The target was U-scoloptoxin(16)-Er1a from Ethmostigmus rubripes: AEGVKKAGQHKDAELCLGSDGLGHRLDEFWYNDDMCQRFLCFKDDEGIMYEQIANCPIAIAEGDCTLKPGTKGHYPDCCPAVECPPEDQKKRKFKRKCFLVNILTTLLTKLVKNLKKNQQ

The starting antibody Fv, numbered sequentially along each chain: VH: QVQLQQSGPRLVRPSQTLSLTCAISGDSITSFGYYSSWIRQSPSRGLEWLGRTYRSSSWNNDYAVSVKSRITVNPDTSRNQFTLQLNSVTPEDTALYYCARFNILKVEIGIWGQGTLVTVSS VL: QSALTQPASVSGSPGQSITISCTGTSSDLGGSAIVSWYQQHPDKAPKVLLYENQFRASGVSSRFSGSKSGNTASLTISGLQAEDQADYHCSSMPNVRSVVFGGGTKLTVL

Structure prediction before any mutation:
């Protein structure tokens, strides 16, 4: 997820005062690895400087998926990731479940039919 | 919807200057975060980034080392277009040339022109 | 010679998964270099698939995924389909001033 806000005024007109309190060159990335964020300063046509902040996407593991922590390093490698079972395993589980329901439905239908026949 | 439309000659003689134009519609050439770029493609070298121009307070250029001595990329804000000039061409400059818009915020080349096959031959 | 190395060709059958590698020097692909992947069908311009190492571009199927570890980036295509037959290109931005490409990989779906 990205955010953009006005950057602070740095004494050096060629530098951007980042939210970290440091001067950074325009159009160069810098990182906060503790928060897994990437930063970029830019200047619009009117000379106003802005700081763009890239944050990790919110990661929520649902179903058979698990949440895997990111690797050590810079954004985005340090972002947590959602790891899911391969698609063919999902298809096998779905087919197996449908097959068992169909078998049970067939057997139950036959059983009910046989019970009705024996009563009369 | 942003579109790039290329124009320019398809045959250039050796030692001459290759000149191509890319017109932008649906967005401004000065839009922040978009770099107006040239890329070429040949069977022997694949895709090759050549250079770009972009507006950040003033006009800025970055060029690939391989062509830096021969290349110029110029913006034209009044026509909302940009050009490639590649001097002193040889047959090795024969390629399919693309203009493209690089998005620095996503770090991607998201919008490509249709391509212009330029042959450098006598 | 391309700055990034890709296999010249890969092949797979419909429904299979394949992985295309992209390898460079530490200066071209390691560290904080940022990788993107492009799909190119015959006679068409490339189209971005993945950006920032792993994120899918708008409209790109979840069958496409990417990762980067050390000096190697990988594109994985799961559930191969006939329309995936195309050329695939990796690129890296080692710094904000330059872009480099791989040599490209032709994917054949058998």
């Amino acid at each position: 997820a990205e955010g953009v806000k006005k950057a602070g005024q740095h004494k050096d007109a060629e530098l951007c005062l980042g939210s970290d309190g440091l001067g950074h060159r325009l159009d160069e990335f810098w990182y906060n690895d503790d928060m897994c964020q990437r930063f970029l300063c830019f200047k619009d046509d009117e000379g106003i400087m802005y700081e763009q902040i890239a944050n990790c996407p919110i990661a929520i593991a649902e179903g058979d998926c698990t949440l895997k922590p990111g690797t050590k390093g810079h954004y985005p490698d340090c972002c947590p990731a959602v790891e899911c079972p391969p698609e063919d395993q999902k298809k096998r589980k779905f087919k197996r479940k449908c097959f068992l329901v169909n078998i049970l439905t067939t057997l139950l239908t036959k059983l009910v039919k046989n019970l009705k026949k024996n009563q009369q | 919807q942003v579109q790039l439309q290329q124009s320019g000659p398809r045959l250039v003689r050796p030692s001459q200057t290759l000149s191509l134009t890319c017109a932008i519609s649906g967005d401004s050439i000065t839009s922040f975060g978009y770099y107006s770029s040239w890329i070429r493609q040949s069977p022997s070298r694949g895709l090759e980034w050549l250079g770009r121009t972009y507006r950040s307070s003033s006009w800025n250029n970055d060029y690939a080392v391989s062509v830096k001595s021969r290349i110029t990329v110029n913006p034209d804000t009044s026509r909302n277009q940009f050009t490639l000039q590649l001097n002193s061409v040889t047959p090795e400059d024969t390629a399919l040339y693309y203009c493209a818009r690089f998005n620095i915020l996503k770090v991607e080349i998201g919008i490509w022109g249709q391509g212009t096959l330029v042959t450098v031959s006598s | 010679q391309s700055a990034l190395t890709q296999p010249a060709s890969v092949s797979g059958s419909p429904g299979q998964s394949i992985t295309i590698s992209c390898t460079g020097t530490s200066s071209d692909l390691g560290g904080s270099a940022i990788v993107s992947w492009y799909q190119q069908h015959p006679d068409k311009a490339p189209k971005v698939l993945l950006y920032e190492n792993q994120f899918r571009a708008s409209g790109v199927s979840s069958r496409f995924s990417g990762s980067k570890s050390g000096n190697t980036a990988s594109l994985t295509i799961s559930g191969l389909q006939a329309e995936d037959q195309a050329d695939y290109h990796c690129s890296s931005m080692p710094n904000v001033r330059s872009v480099v490409f791989g040599g490209g990989t032709k994917l054949t779906v058998l």

Nothing was measured in a lab; every structure and effect below was a computer prediction.

The first variant was heavy L105W/light I34W. Heavy Leu105 in CDR-H3 had rested against target Gln52, and light Ile34 in CDR-L1 against target Phe29. The predicted effect was strongly negative, so the starting design remained the parent sequence. The antibody could no longer be placed reliably on the target. One or both tryptophans may have been too bulky, but their effects could not be separated.

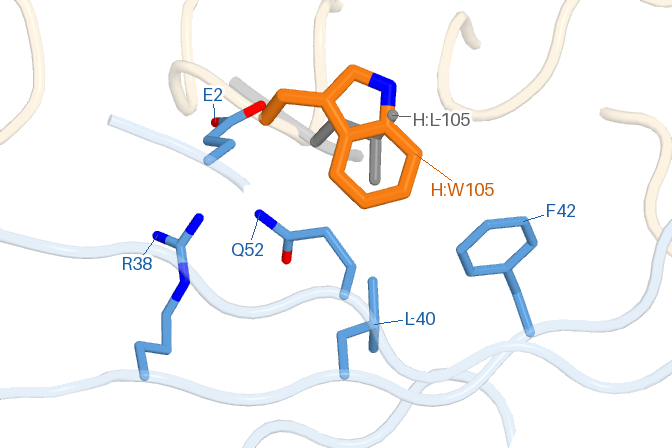
Heavy L105W with target Glu2, Arg38, Leu40, Phe42 and Gln52, showing the old side chain in gray, the new one in orange and target residues in blue. Each close-up shows one of several predicted models, with close polar atoms joined by dashes; the text follows the consensus of the predictions, so the two can differ.

Light S32Y replaced a CDR-L1 serine that touched target Tyr31 and His74. This variant was expected to be a slightly stronger binder and became the parent sequence. The tyrosine lay against His74 and hydrogen-bonded to it, while light Val96 lost contact with target Asp27. Reaching the histidine with a polar group may have supplied the small gain.

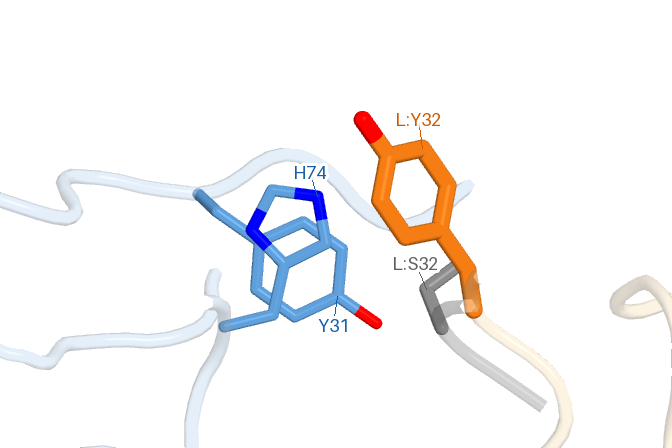
Light S32Y beside target Tyr31 and His74.

Heavy F32W enlarged a CDR-H1 ring that sat against target Phe42. The predicted effect was neutral, and the swap was not kept. Tryptophan retained Phe42, reached target Leu40 and hydrogen-bonded to target Asp27. There was apparently room for a larger aromatic, though the extra contacts brought no benefit.

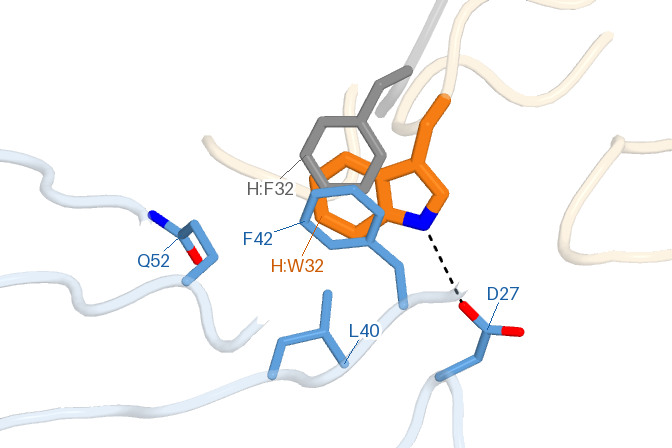
Heavy F32W with target Asp27, Leu40, Phe42 and Gln52.

Next came heavy G33R/L105F. Gly33 in CDR-H1 had no consistent partner, while Leu105 touched target Gln52 and hydrogen-bonded through its backbone to target Arg38. A large positive effect was predicted, and both swaps entered the parent sequence. Arg33 formed a salt bridge with target Glu2. Phe105 kept the leucine's contacts and added target Glu2, Val4, Leu40 and Phe42. The flat ring probably covered this largely hydrophobic strand surface better while the arginine complemented the acid beside it, but neither swap could be credited alone.

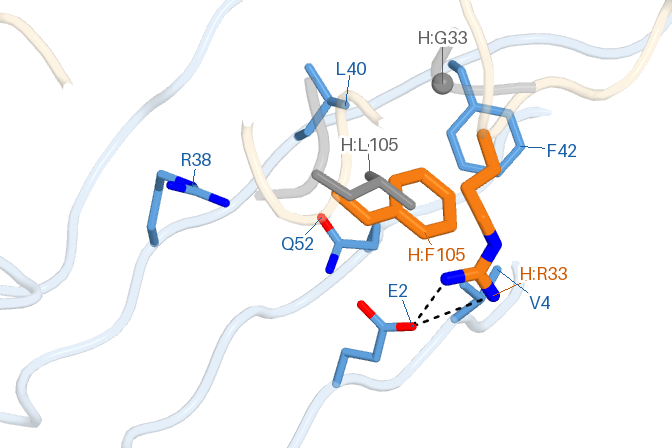
Heavy G33R/L105F among target Glu2, Val4, Arg38, Leu40, Phe42 and Gln52.

Heavy S57E/light R97K changed a CDR-H2 serine that lay against target Lys43, sharing a backbone hydrogen bond with it, and a CDR-L3 arginine that only grazed target Leu26 and Asp27. Predicted binding hardly moved, so the parent sequence stood. Glu57 kept the backbone bond and added a salt bridge to Lys43, while Lys97 found no lasting partner. The bridge may have been worth little, or been offset by losses such as the contact between heavy Phe32 and target Asp44.

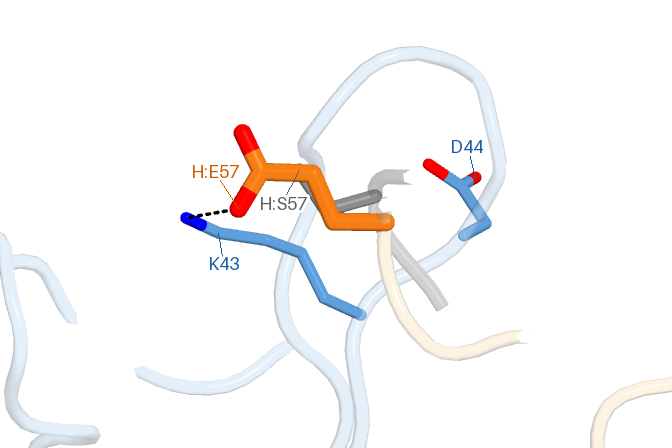
Heavy S57E next to target Lys43 and Asp44.

Light Y32D put an acid in place of the tyrosine resting on target His74. The variant was expected to be neither a stronger nor a weaker binder and was set aside. Aspartate still touched His74, which suggested that this position did not need an aromatic ring.

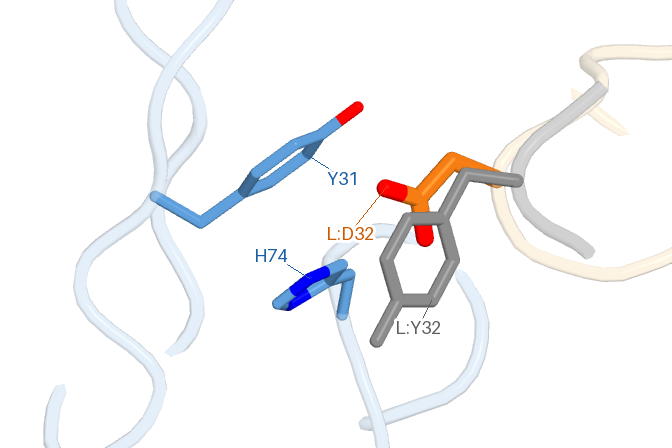
Light Y32D with target Tyr31 and His74.

Heavy S56Q lengthened a CDR-H2 serine that hydrogen-bonded to target Asp27 and the backbone of target Lys43. Its predicted effect was negative, and it was dropped. Glutamine leaned on target Phe42 and made neither bond, and neighboring heavy Ser57 lost its backbone bond to Lys43. The short serine probably let the loop sit close enough to pair with the target strand.

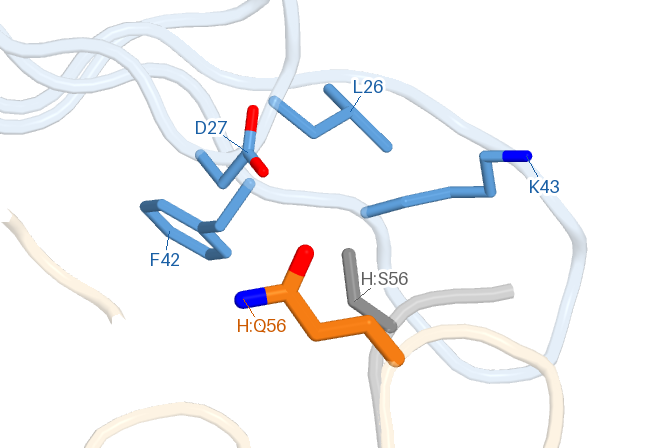
Heavy S56Q amid target Leu26, Asp27, Phe42 and Lys43.

Heavy Y54K/light Y32D replaced two tyrosines, the CDR-H2 one lying on target Asp27 and the light-chain one on target His74. The result was expected to be a weaker binder, and the parent sequence was retained. Lys54 made a salt bridge with Asp27, and Asp32 touched target Tyr31 and hydrogen-bonded to His74. However, heavy Ser56 lost its bond to Asp27 and heavy Ser57 its hold on target Lys43. Since Y32D alone had been neutral, the lysine was the likelier cause, perhaps by unsettling the loop.

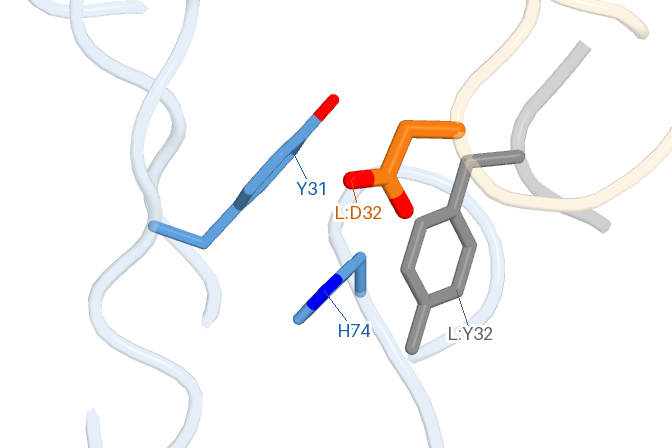
The light Y32D swap of this pair, with target Tyr31 and His74.

Heavy F32I/F105L exchanged two rings for branched aliphatic side chains. Phe32 had touched target Phe42 and Asp44, and Phe105 had covered target Glu2, Val4, Leu40, Phe42 and Gln52. The predicted effect was sharply negative, and neither swap was kept. Ile32 held only Phe42, Leu105 gave up Val4, Leu40 and Phe42, and heavy Ile104 came away from target Phe29 and Leu40. Hydrophobicity alone seemed insufficient without the breadth of a ring at one or both positions.

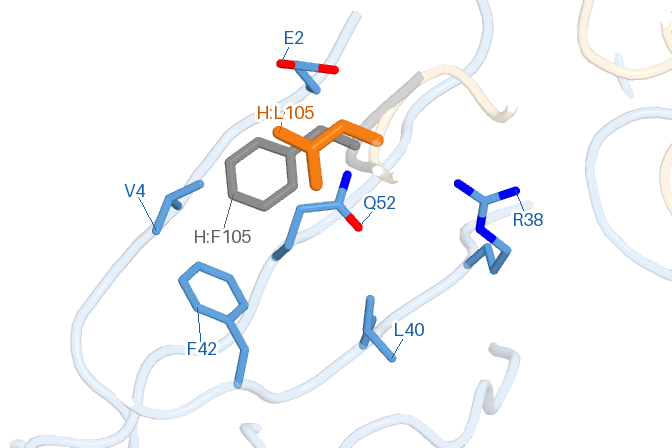
Heavy F105L with target Glu2, Val4, Arg38, Leu40, Phe42 and Gln52.

Heavy F105Q/light E52G altered the same CDR-H3 ring along with a CDR-L2 glutamate, which formed a salt bridge with target Arg38 and a hydrogen bond with target Tyr75. This variant was expected to be a much weaker binder and was discarded. No dependable binding arrangement emerged. Losing a hydrophobic anchor and a charge pair together was a plausible cause, though their shares were unknown.

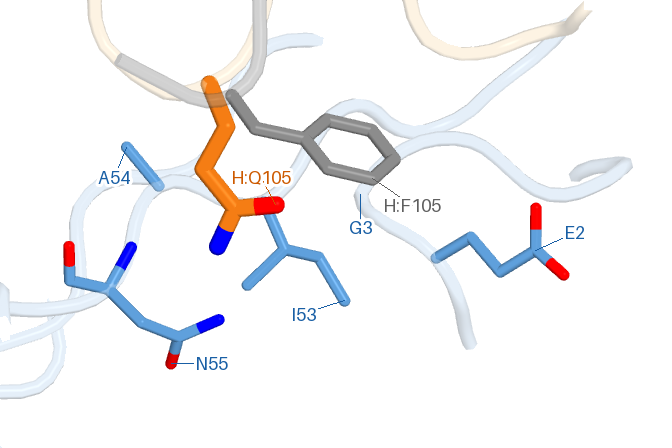
Heavy F105Q with the old binder overlaid on the new pose, near target Glu2, Gly3, Ile53, Ala54 and Asn55.

Light V96T introduced a hydroxyl where a CDR-L3 valine touched target Phe29. The predicted effect was slightly positive, and the swap joined the parent sequence. Threonine kept Phe29, contacted target Glu28 and hydrogen-bonded to the backbone of target Asp27. Being shaped much like valine, it probably preserved the fit while satisfying a polar group on this target loop.

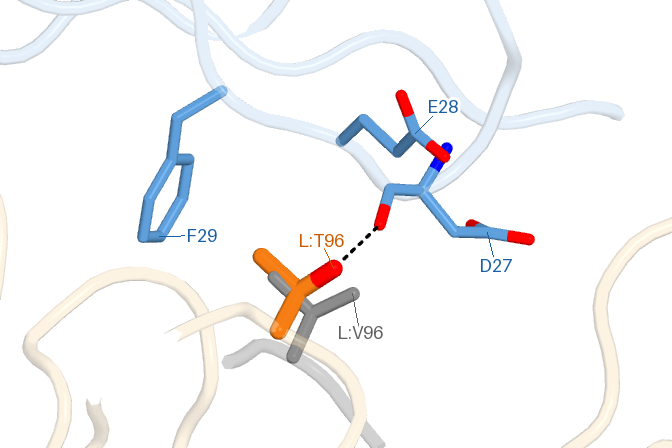
Light V96T beside target Asp27, Glu28 and Phe29.

In light Y32D/Q54M, the outgoing tyrosine had rested on target Tyr31 and His74, while the CDR-L2 glutamine had merely brushed target Pro76, Asp77 and Cys79. No appreciable effect was predicted, leaving the parent sequence unchanged. Met54 settled against Pro76, but Asp32 made only glancing contact and heavy Arg33 lost its bridge to target Glu2. Gains and losses may have canceled.

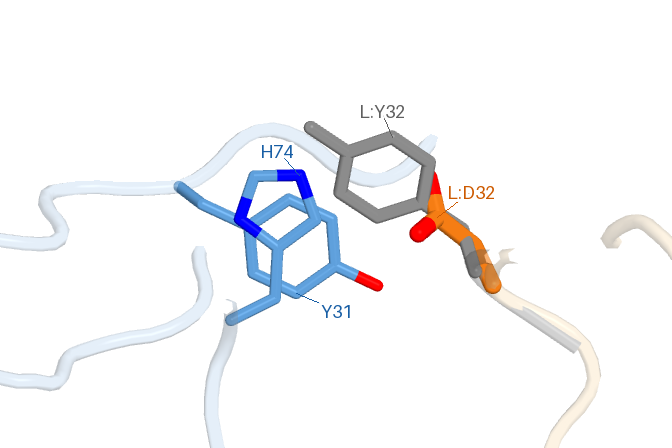
Light Y32D near target Tyr31 and His74.

Heavy K106N changed a CDR-H3 lysine with no persistent target contact. The predicted effect was large and negative, so the lysine stayed. Asparagine had no regular partner either, yet the antibody shifted, and heavy Tyr54, Ser56 and Ser57 lost interactions with target Asp27 and Lys43. Contacts at position 106 did not explain this; the lysine may have supported the loop's shape.

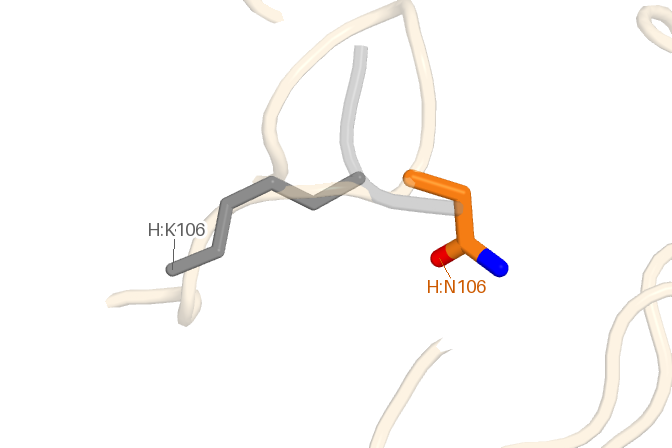
Heavy K106N, with no target residue near enough to be drawn.

Light Y32D was then tried alone on the parent sequence carrying light Thr96, where the tyrosine touched target Tyr31 and His74. Once more the predicted effect was neutral, and tyrosine was retained. Aspartate touched His74 and hydrogen-bonded to it, suggesting that quite different polar side chains could serve this histidine.

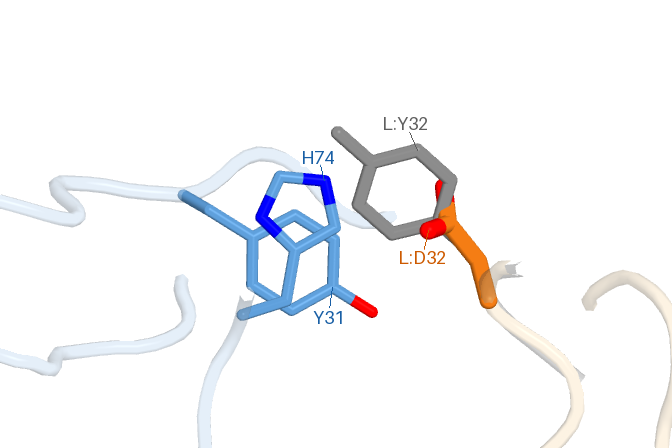
The single swap light Y32D with target Tyr31 and His74.

Heavy Y54Q/light Y32M replaced the heavy-chain tyrosine on target Asp27 and the light-chain one on target Tyr31 and His74. A far weaker binder was expected, and the pair was rejected. Met32 kept both contacts and Gln54 hydrogen-bonded to Asp27, but heavy Ser56 and Ser57 lost their respective bonds to target Asp27 and Lys43, and heavy Arg33 its salt bridge. The resemblance to Y54K suggested that Tyr54 helped position CDR-H2, although it was never swapped alone.

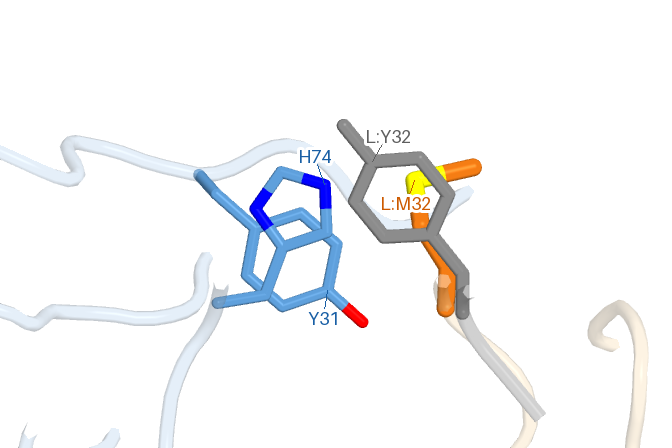
Light Y32M alongside target Tyr31 and His74.

The best design combined heavy G33R/L105F with light S32Y/V96T. Its interface was confidently predicted, and it was expected to be a much stronger binder than the starting Fv: VH: QVQLQQSGPRLVRPSQTLSLTCAISGDSITSFRYYSSWIRQSPSRGLEWLGRTYRSSSWNNDYAVSVKSRITVNPDTSRNQFTLQLNSVTPEDTALYYCARFNIFKVEIGIWGQGTLVTVSS VL: QSALTQPASVSGSPGQSITISCTGTSSDLGGYAIVSWYQQHPDKAPKVLLYENQFRASGVSSRFSGSKSGNTASLTISGLQAEDQADYHCSSMPNTRSVVFGGGTKLTVL

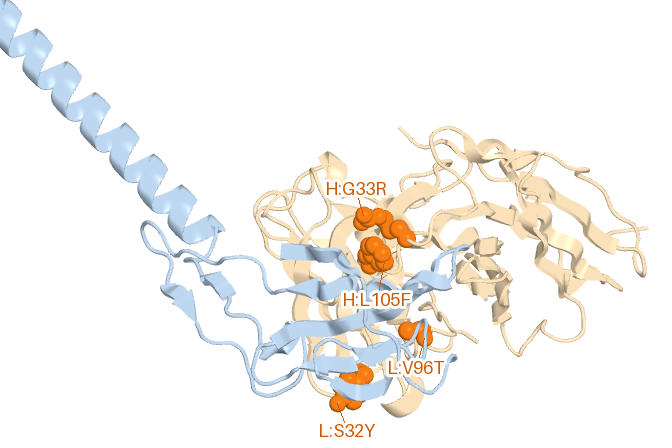
The whole final complex, with the target in pale blue, the binder in pale orange and side chains that differ from the start as orange spheres.

For this target, the predictions favored aromatic cover on the strand surface around Val4, Leu40 and Phe42, supplied by phenylalanine at heavy 105 and phenylalanine or tryptophan at heavy 32. Heavy Ile104 and Val107 and light Ile34 and Met93 gave target Phe29 hydrophobic neighbors. Around them, the favored design paired opposite charges: heavy Arg33 with target Glu2, heavy Arg55 with target Asp45, light Glu52 with target Arg38, and light Arg97 with target Glu28. No variant isolated the worth of any of those bridges.

In CDR-H2, the predictions favored keeping Tyr54, a small Ser56 and the backbone bond from position 57 to target Lys43. Threonine at light 96 offered a small gain, as did tyrosine at light 32, where aspartate did about as well. The changes to avoid were glutamine at heavy 56 and asparagine at heavy 106, even though the latter position made no steady contact. On the less certain evidence of paired swaps, so were replacing heavy Tyr54, removing both rings at heavy 32 and 105, putting tryptophan at both heavy 105 and light 34, and losing heavy Phe105 together with light Glu52.